The target is a toxin from Polaribacter, or possibly one domain of it: MADYKLSIKAEFDLTVMYEFGISKFGLSQAQNYFISMHETFKVLSKNNDLGRDASEYINELKRFTYKSHTIFYLIRTEGILIIRVLSQRMDYEFNLTLD

The starting binder is a nanobody, numbered sequentially along its chain: QVQLQESGGGLVQAGGSLRLSCAASGSTSGIRIMGWYRQAPGKLRELVAAINSRGGTRYADSVKGRFTISRDNAKNTVYLQMNSLKAEDTAVYYCNAASWRGPSISTYWGQGTQVTVSS

The predicted pose of the binder on its target:
């Protein structure tokens, strides 16, 4: 069954996203957004072609925009690997090329 | 439920060092990330450093090279070694833990510990 996994950096991205959401919109909205982000990951794991090419940043990288965030992922044998979840206001090249 | 207890804050001269500790107790098995945020008067709370269960770390740009986060998995405790402290590091430091299983997330905060860096 196709599924998704989170990179180390993506786990941090989701936690920062969640806490920022609480501070700006409150707990309920932050929880709903966290849930919907994971549902979006599931959709992408089953429909890998929904993302657009982002190989200008990392070879074979895909991107998919969900509301105020862009999901960056790689296709794997058993689904997808979520590389980053970045706010649309972020510098993608800088954040995707950090070691 | 998870409870977080910070310790190690205080007053220190610029250029000095402090080590913060945060011990987690309660239902700790689901914790994926622990770390430190800080809040100075009139500013938003900001991430300082975090460490995940796989040993990956993340630091704010303003503290890279000066602060080191580490963990003791046996004690469910994270430490923040703060070196070369500056006046701008003055803030209340809050321990944070994030626990989730799939789409269900809970986060927990300590009460905060004051760090004051005098010139």
């Amino acid at each position: 069954m196709a599924d998704y996994k989170l990179s180390i950096k993506a786990e941090f991205d989701l936690t920062v996203m969640y806490e920022f959401g609480i501070s700006k919109f409150g707990l309920s909205q932050a929880q709903n957004y966290f849930i919907s982000m994971h549902e979006t990951f599931k959709v992408l794991s089953k429909n890998n072609d929904l993302g657009r090419d982002a190989s200008e940043y990392i070879n074979e990288l895909k991107r998919f925009t969900y509301k105020s965030h862009t999901i960056f992922y790689l296709i794997r044998t058993e689904g997808i690997l979520i590389i980053r979840v970045l706010s649309q206001r972020m510098d993608y090249e800088f954040n995707l090329t950090l070691d | 439920q998870v409870q977080l207890q910070e310790s190690g804050g205080g007053l220190v001269q610029a250029g000095g060092s402090l080590r913060l500790s945060c011990a987690a107790s309660g239902s700790t098995s689901g914790i994926r990330i622990m770390g430190w945020y800080r809040q100075a008067p009139g500013k938003l709370r900001e991430l300082v450093a975090a460490i995940n269960s796989r040993g990956g770390t993340r630091y704010a740009d303003s503290v890279k090279g000066r602060f080191t986060i580490s963990r003791d998995n046996a004690k469910n405790t994270v430490y923040l070694q703060m070196n070369s402290l500056k006046a701008e590091d003055t803030a209340v430091y809050y321990c944070n833990a994030a626990s989730w299983r799939g789409p269900s997330i809970s986060t927990y905060w300590g009460q905060g510990t004051q760090v004051t860096v005098s010139s």

All structures and binding effects described here are computed, not measured.

The first round swaps T107D in CDR3, and the computed result is weaker binding. T107 rests against target Y18 and E19 and hydrogen-bonds to E19. The variant has no reliable pose, but aspartate would plausibly be repelled by that glutamate.

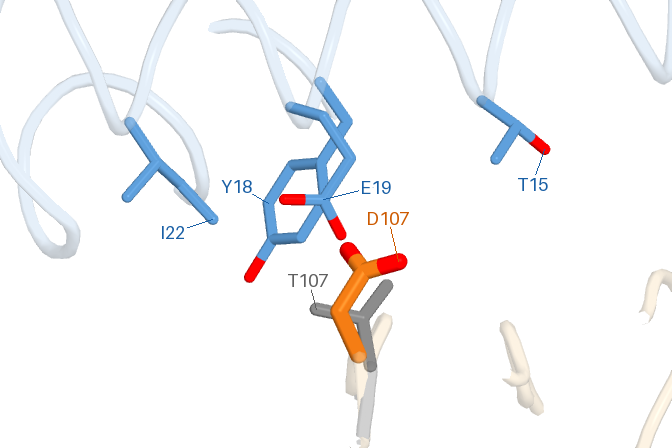
T107D, overlaid on the earlier pose, with the old side chain gray, the new one orange and target T15, Y18, E19 and I22 blue. The close-ups each come from a single predicted structure, whose polar contacts are dashed; the text counts only contacts that most of the models share.

With N52M/W100N, predicted binding deteriorates relative to the working design. N52 in CDR2 hydrogen-bonds to target E11 and touches F12, while W100 in CDR3 lies against target E11 and F34. The variant cannot be placed confidently, and either the longer methionine or the loss of the aromatic ring could be responsible.

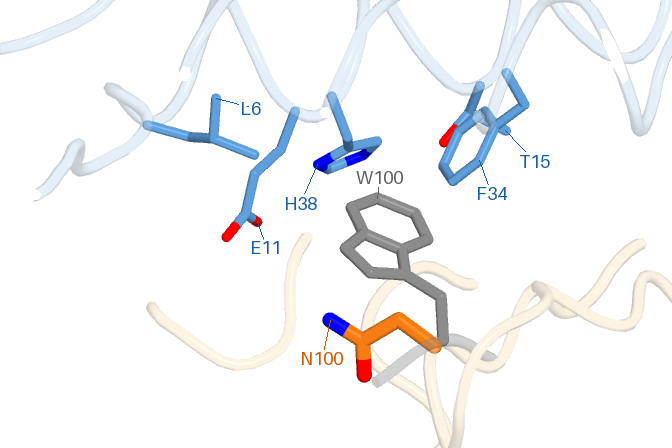
W100N, overlaid on the earlier pose, with target E11, F34 and nearby residues.

Versus the working design, A50G/I105T is probably the weaker binder. A50 in CDR2 contacts target F12, and I105 in CDR3 meets target Y18 and F34. Both swaps remove nonpolar surface from aromatic partners, a likely cost, though no dependable pose emerges and neither is tested alone.

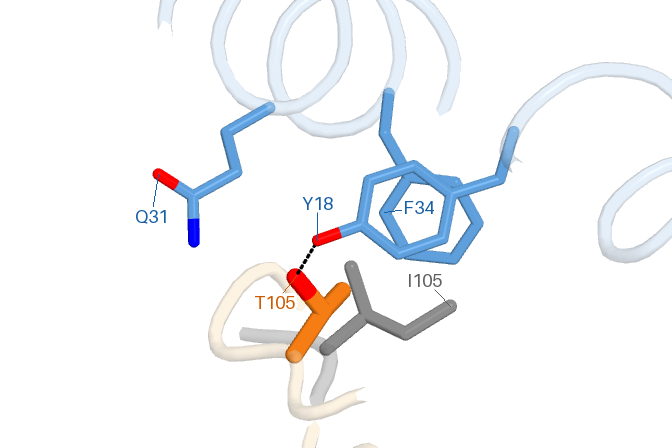
I105T with target Y18, Q31 and F34.

Predicted affinity for I33V goes up, and the swap enters the working design. In CDR1, isoleucine touches target E11 and F12, whereas valine keeps only F12. The contacts do not explain the gain, though a side chain one carbon smaller may fit more comfortably.

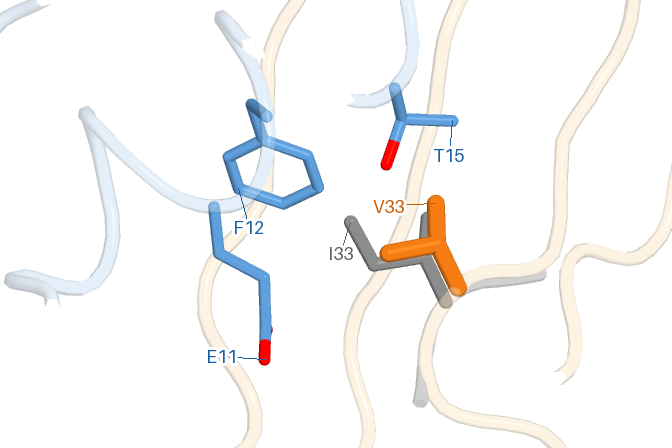
I33V with target E11, F12 and T15.

Introducing V33L/R54N sharply lowers predicted affinity. Leucine restores bulk beside target F12. Asparagine replaces a CDR2 arginine that lies along target I8 and hydrogen-bonds to the backbone of L6 and S7, which a shorter side chain may not reach. With the pose uncertain, the two effects cannot be separated.

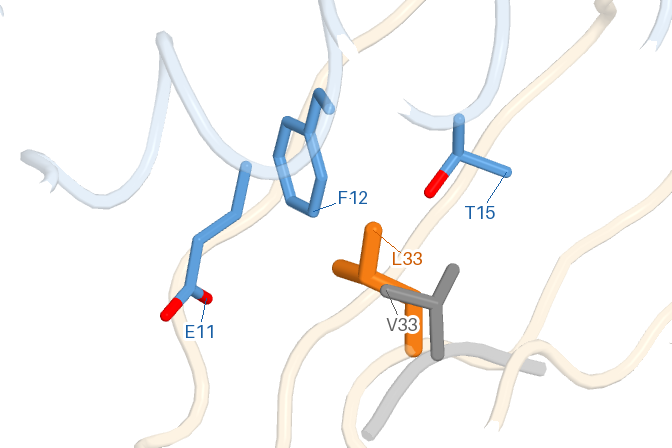
V33L with target E11, F12 and T15.

For V33L/I105P, the prediction is much worse. Besides enlarging the residue next to target F12, this pair replaces the isoleucine against target Y18 and F34 with proline, which may distort CDR3. No reliable pose results. Leucine appears in both this round and the previous one, but never alone, so its role remains unproven.

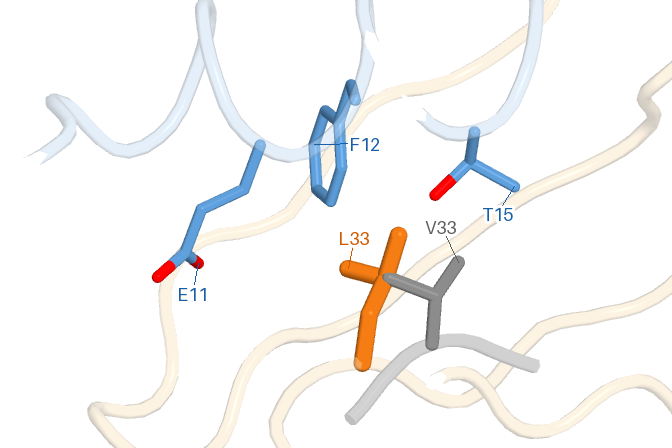
V33L, from the V33L/I105P variant, with target E11, F12 and T15.

The calculation for G56I/W100R gives far weaker binding. G56 in CDR2 only grazes target I8 and F12, while W100 now contacts target L6, E11, L14 and F34. The variant has no trustworthy pose. Isoleucine could crowd CDR2, and arginine may suit the largely nonpolar surroundings of W100 poorly.

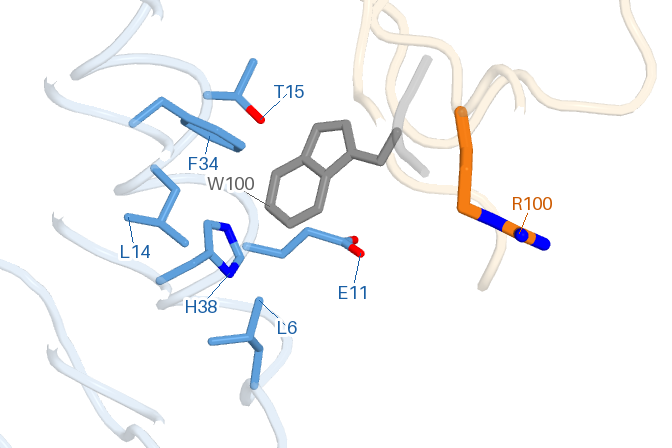
W100R, overlaid on the earlier pose, with target L6, E11, L14, F34 and nearby residues.

With V33N, modelled binding is essentially unchanged, and valine stays. Asparagine keeps the contact with target F12 and adds a hydrogen bond to target T15, but binder R54 loses its bond to the backbone of target S7. These changes may cancel, and the position appears to tolerate a compact polar residue.

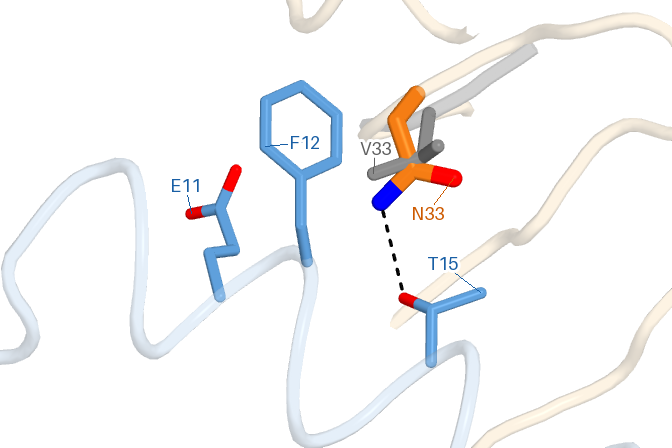
V33N with target E11, F12 and T15.

Against the working design, N52L is probably a much weaker binder. Leucine cannot make the hydrogen bond from N52 to target E11, and it brings more bulk beside target F12. Either could matter, since the pose is too uncertain to show which.

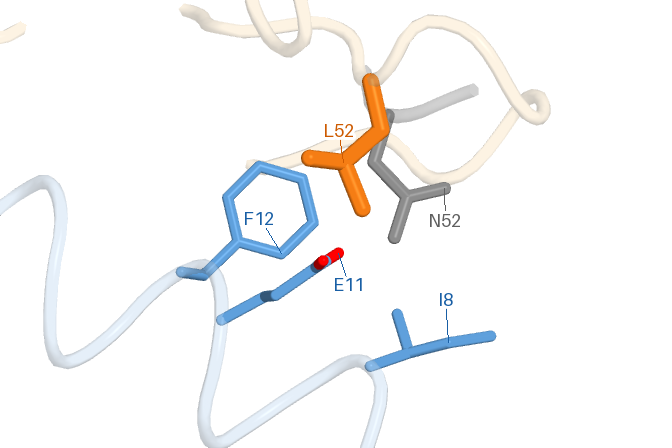
N52L with target I8, E11 and F12.

Predicted affinity for G56L goes down. Leucine turns a glancing approach to target I8 into a real contact, but binder R54 loses its hydrogen bonds to the backbone of target L6 and S7. The added side chain seems to disturb a more valuable neighbor.

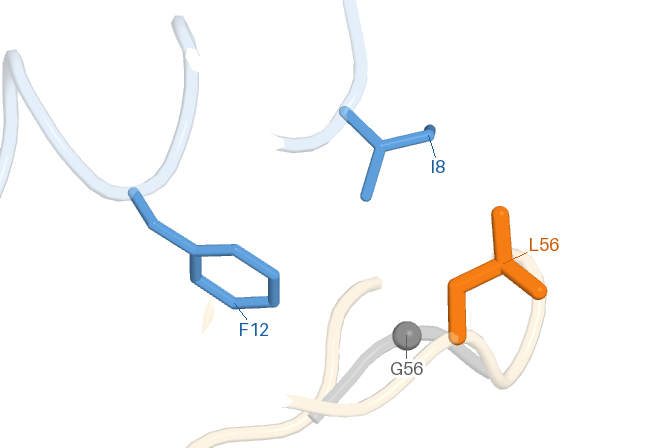
G56L with target I8 and F12.

Introducing G30N/S104M raises predicted affinity, and both swaps are carried forward. Position 30 in CDR1 has no consistent target contact before or after. In CDR3, S104 only brushes target F34, whereas methionine settles against target I35. That nonpolar contact is a plausible contributor, but neither swap is isolated.

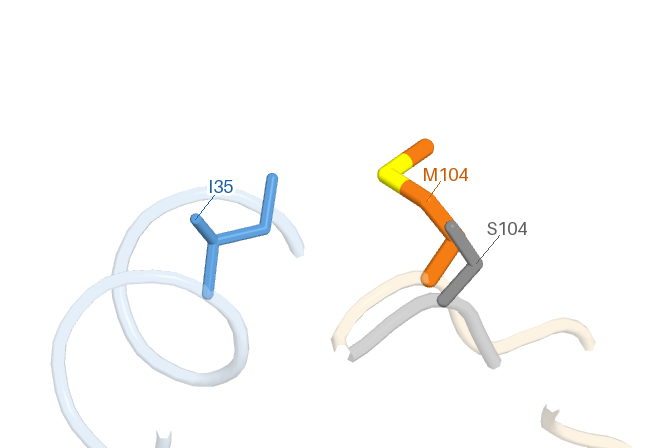
S104M with target I35.

For R58M, the prediction is no real difference, so arginine remains. In CDR2, R58 touches target F12, hydrogen-bonds to the backbone of K9 and forms a salt bridge with D13, but also sits near the like-charged target R84. Methionine keeps only F12, while binder V33 gains contact with target E11. Relief of the repulsion may offset the lost polar bonds.

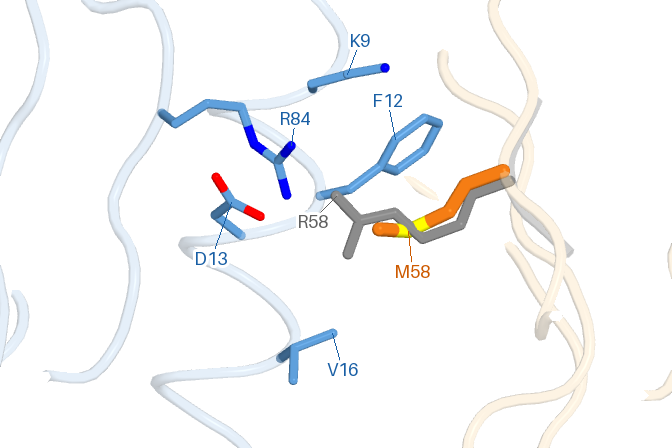
R58M with target K9, F12, D13, V16 and R84.

Computed binding for P103R is about the same, and proline is retained. At this CDR3 position, arginine preserves the contacts with target I35 and H38 and adds a salt bridge to target E39. The ion pair may only repay the cost of desolvating and ordering a flexible, charged side chain.

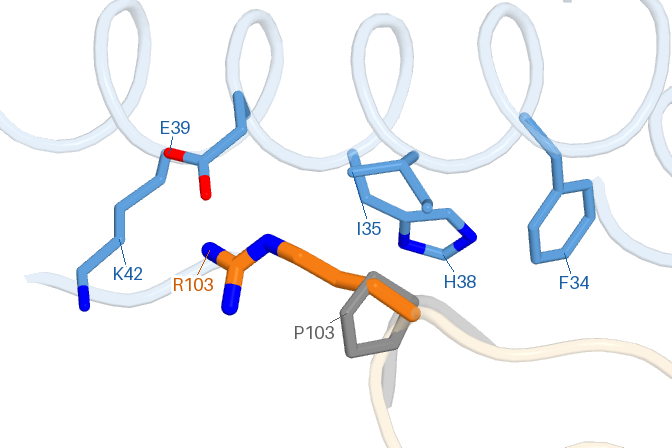
P103R with target I35, H38, E39 and nearby residues.

With G56R, predicted binding deteriorates severely. The new arginine reaches target I8, while binder R54 loses both its own I8 contact and its bonds to the backbone of target L6 and S7. As with leucine, a large residue here appears to displace R54, and charge repulsion may add to the damage.

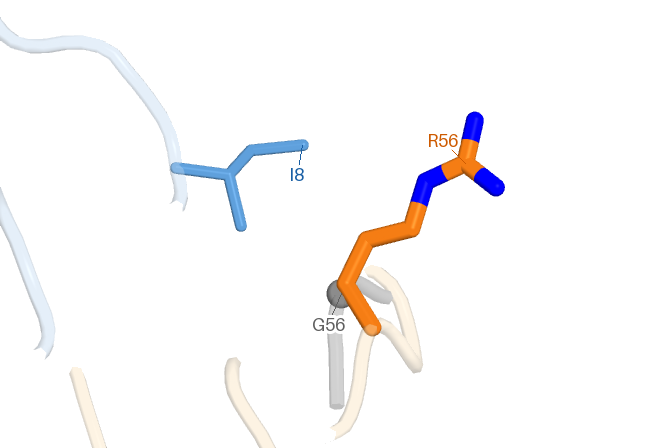
G56R with target I8.

Compared with the working design, N96G is probably the weaker binder. N96, at the base of CDR3, hydrogen-bonds to target E19, and glycine makes no lasting contact. Losing a neutral donor to that carboxylate is the simplest explanation.

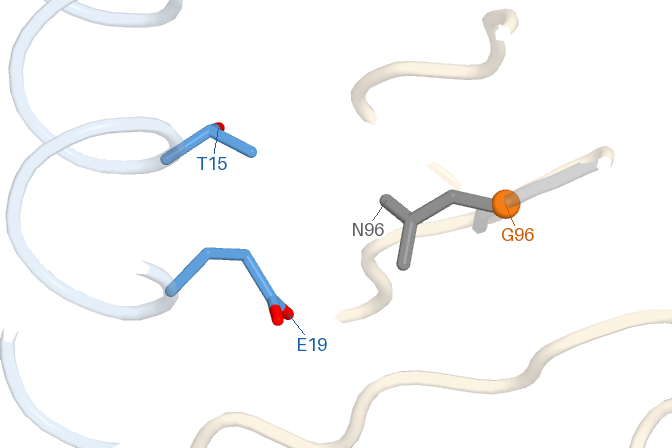
N96G with target T15 and E19.

Predicted affinity for N52G goes up, and the swap is kept. Glycine gives up the hydrogen bond to target E11 and scarcely reaches F12, but binder V33 gains contacts with target E11 and T15. Removing the side chain may let the surfaces sit closer. This suggests that the poor results with leucine and, less certainly, methionine reflect bulk more than the missing bond.

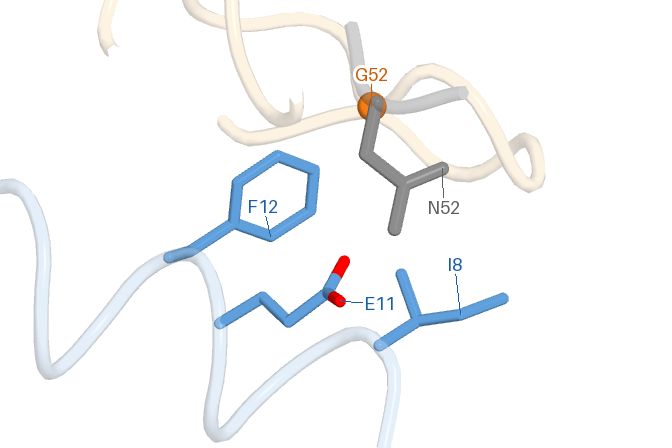
N52G with target I8, E11 and F12.

The best design carries G30N/I33V/N52G/S104M and is predicted to bind far better than the starting nanobody, with moderate confidence in its modelled interface. Its sequence is: QVQLQESGGGLVQAGGSLRLSCAASGSTSNIRVMGWYRQAPGKLRELVAAIGSRGGTRYADSVKGRFTISRDNAKNTVYLQMNSLKAEDTAVYYCNAASWRGPMISTYWGQGTQVTVSS

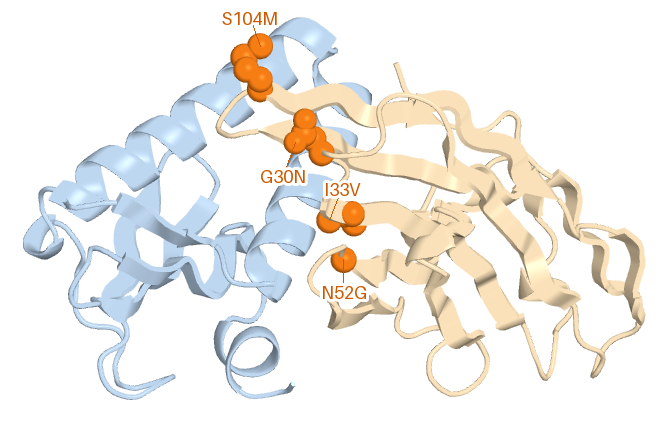
The whole final complex, with the target pale blue, the binder pale orange and the side chains that differ from the start as orange spheres.

On this largely helical site, the predictions favor compact binder residues around target E11, F12 and T15: valine or asparagine at 33 and glycine at 52. They also favor glycine at 56, apparently because it leaves binder R54 free to bond to the backbone of target L6 and S7. Target E19 is best served by neutral hydrogen-bonding partners, binder N96 and T107, with framework W109 alongside.

The remaining modelled contacts are mostly nonpolar: binder A50 on target F12, A98 on T15, W100 on E11 and F34, P103 on I35 and H38, and I105 on Y18 and F34. Keeping them is prudent, although positions 50, 100 and 105 change only in paired swaps and 98 is untested. Binder N30 and M104 help as a pair, but neither shows a steady contact in the final model. Salt bridges from binder positions 58 and 103 bring no clear predicted advantage. The predictions argue against bulk at 52 or 56, an acid at 107 and removal of the donor at 96.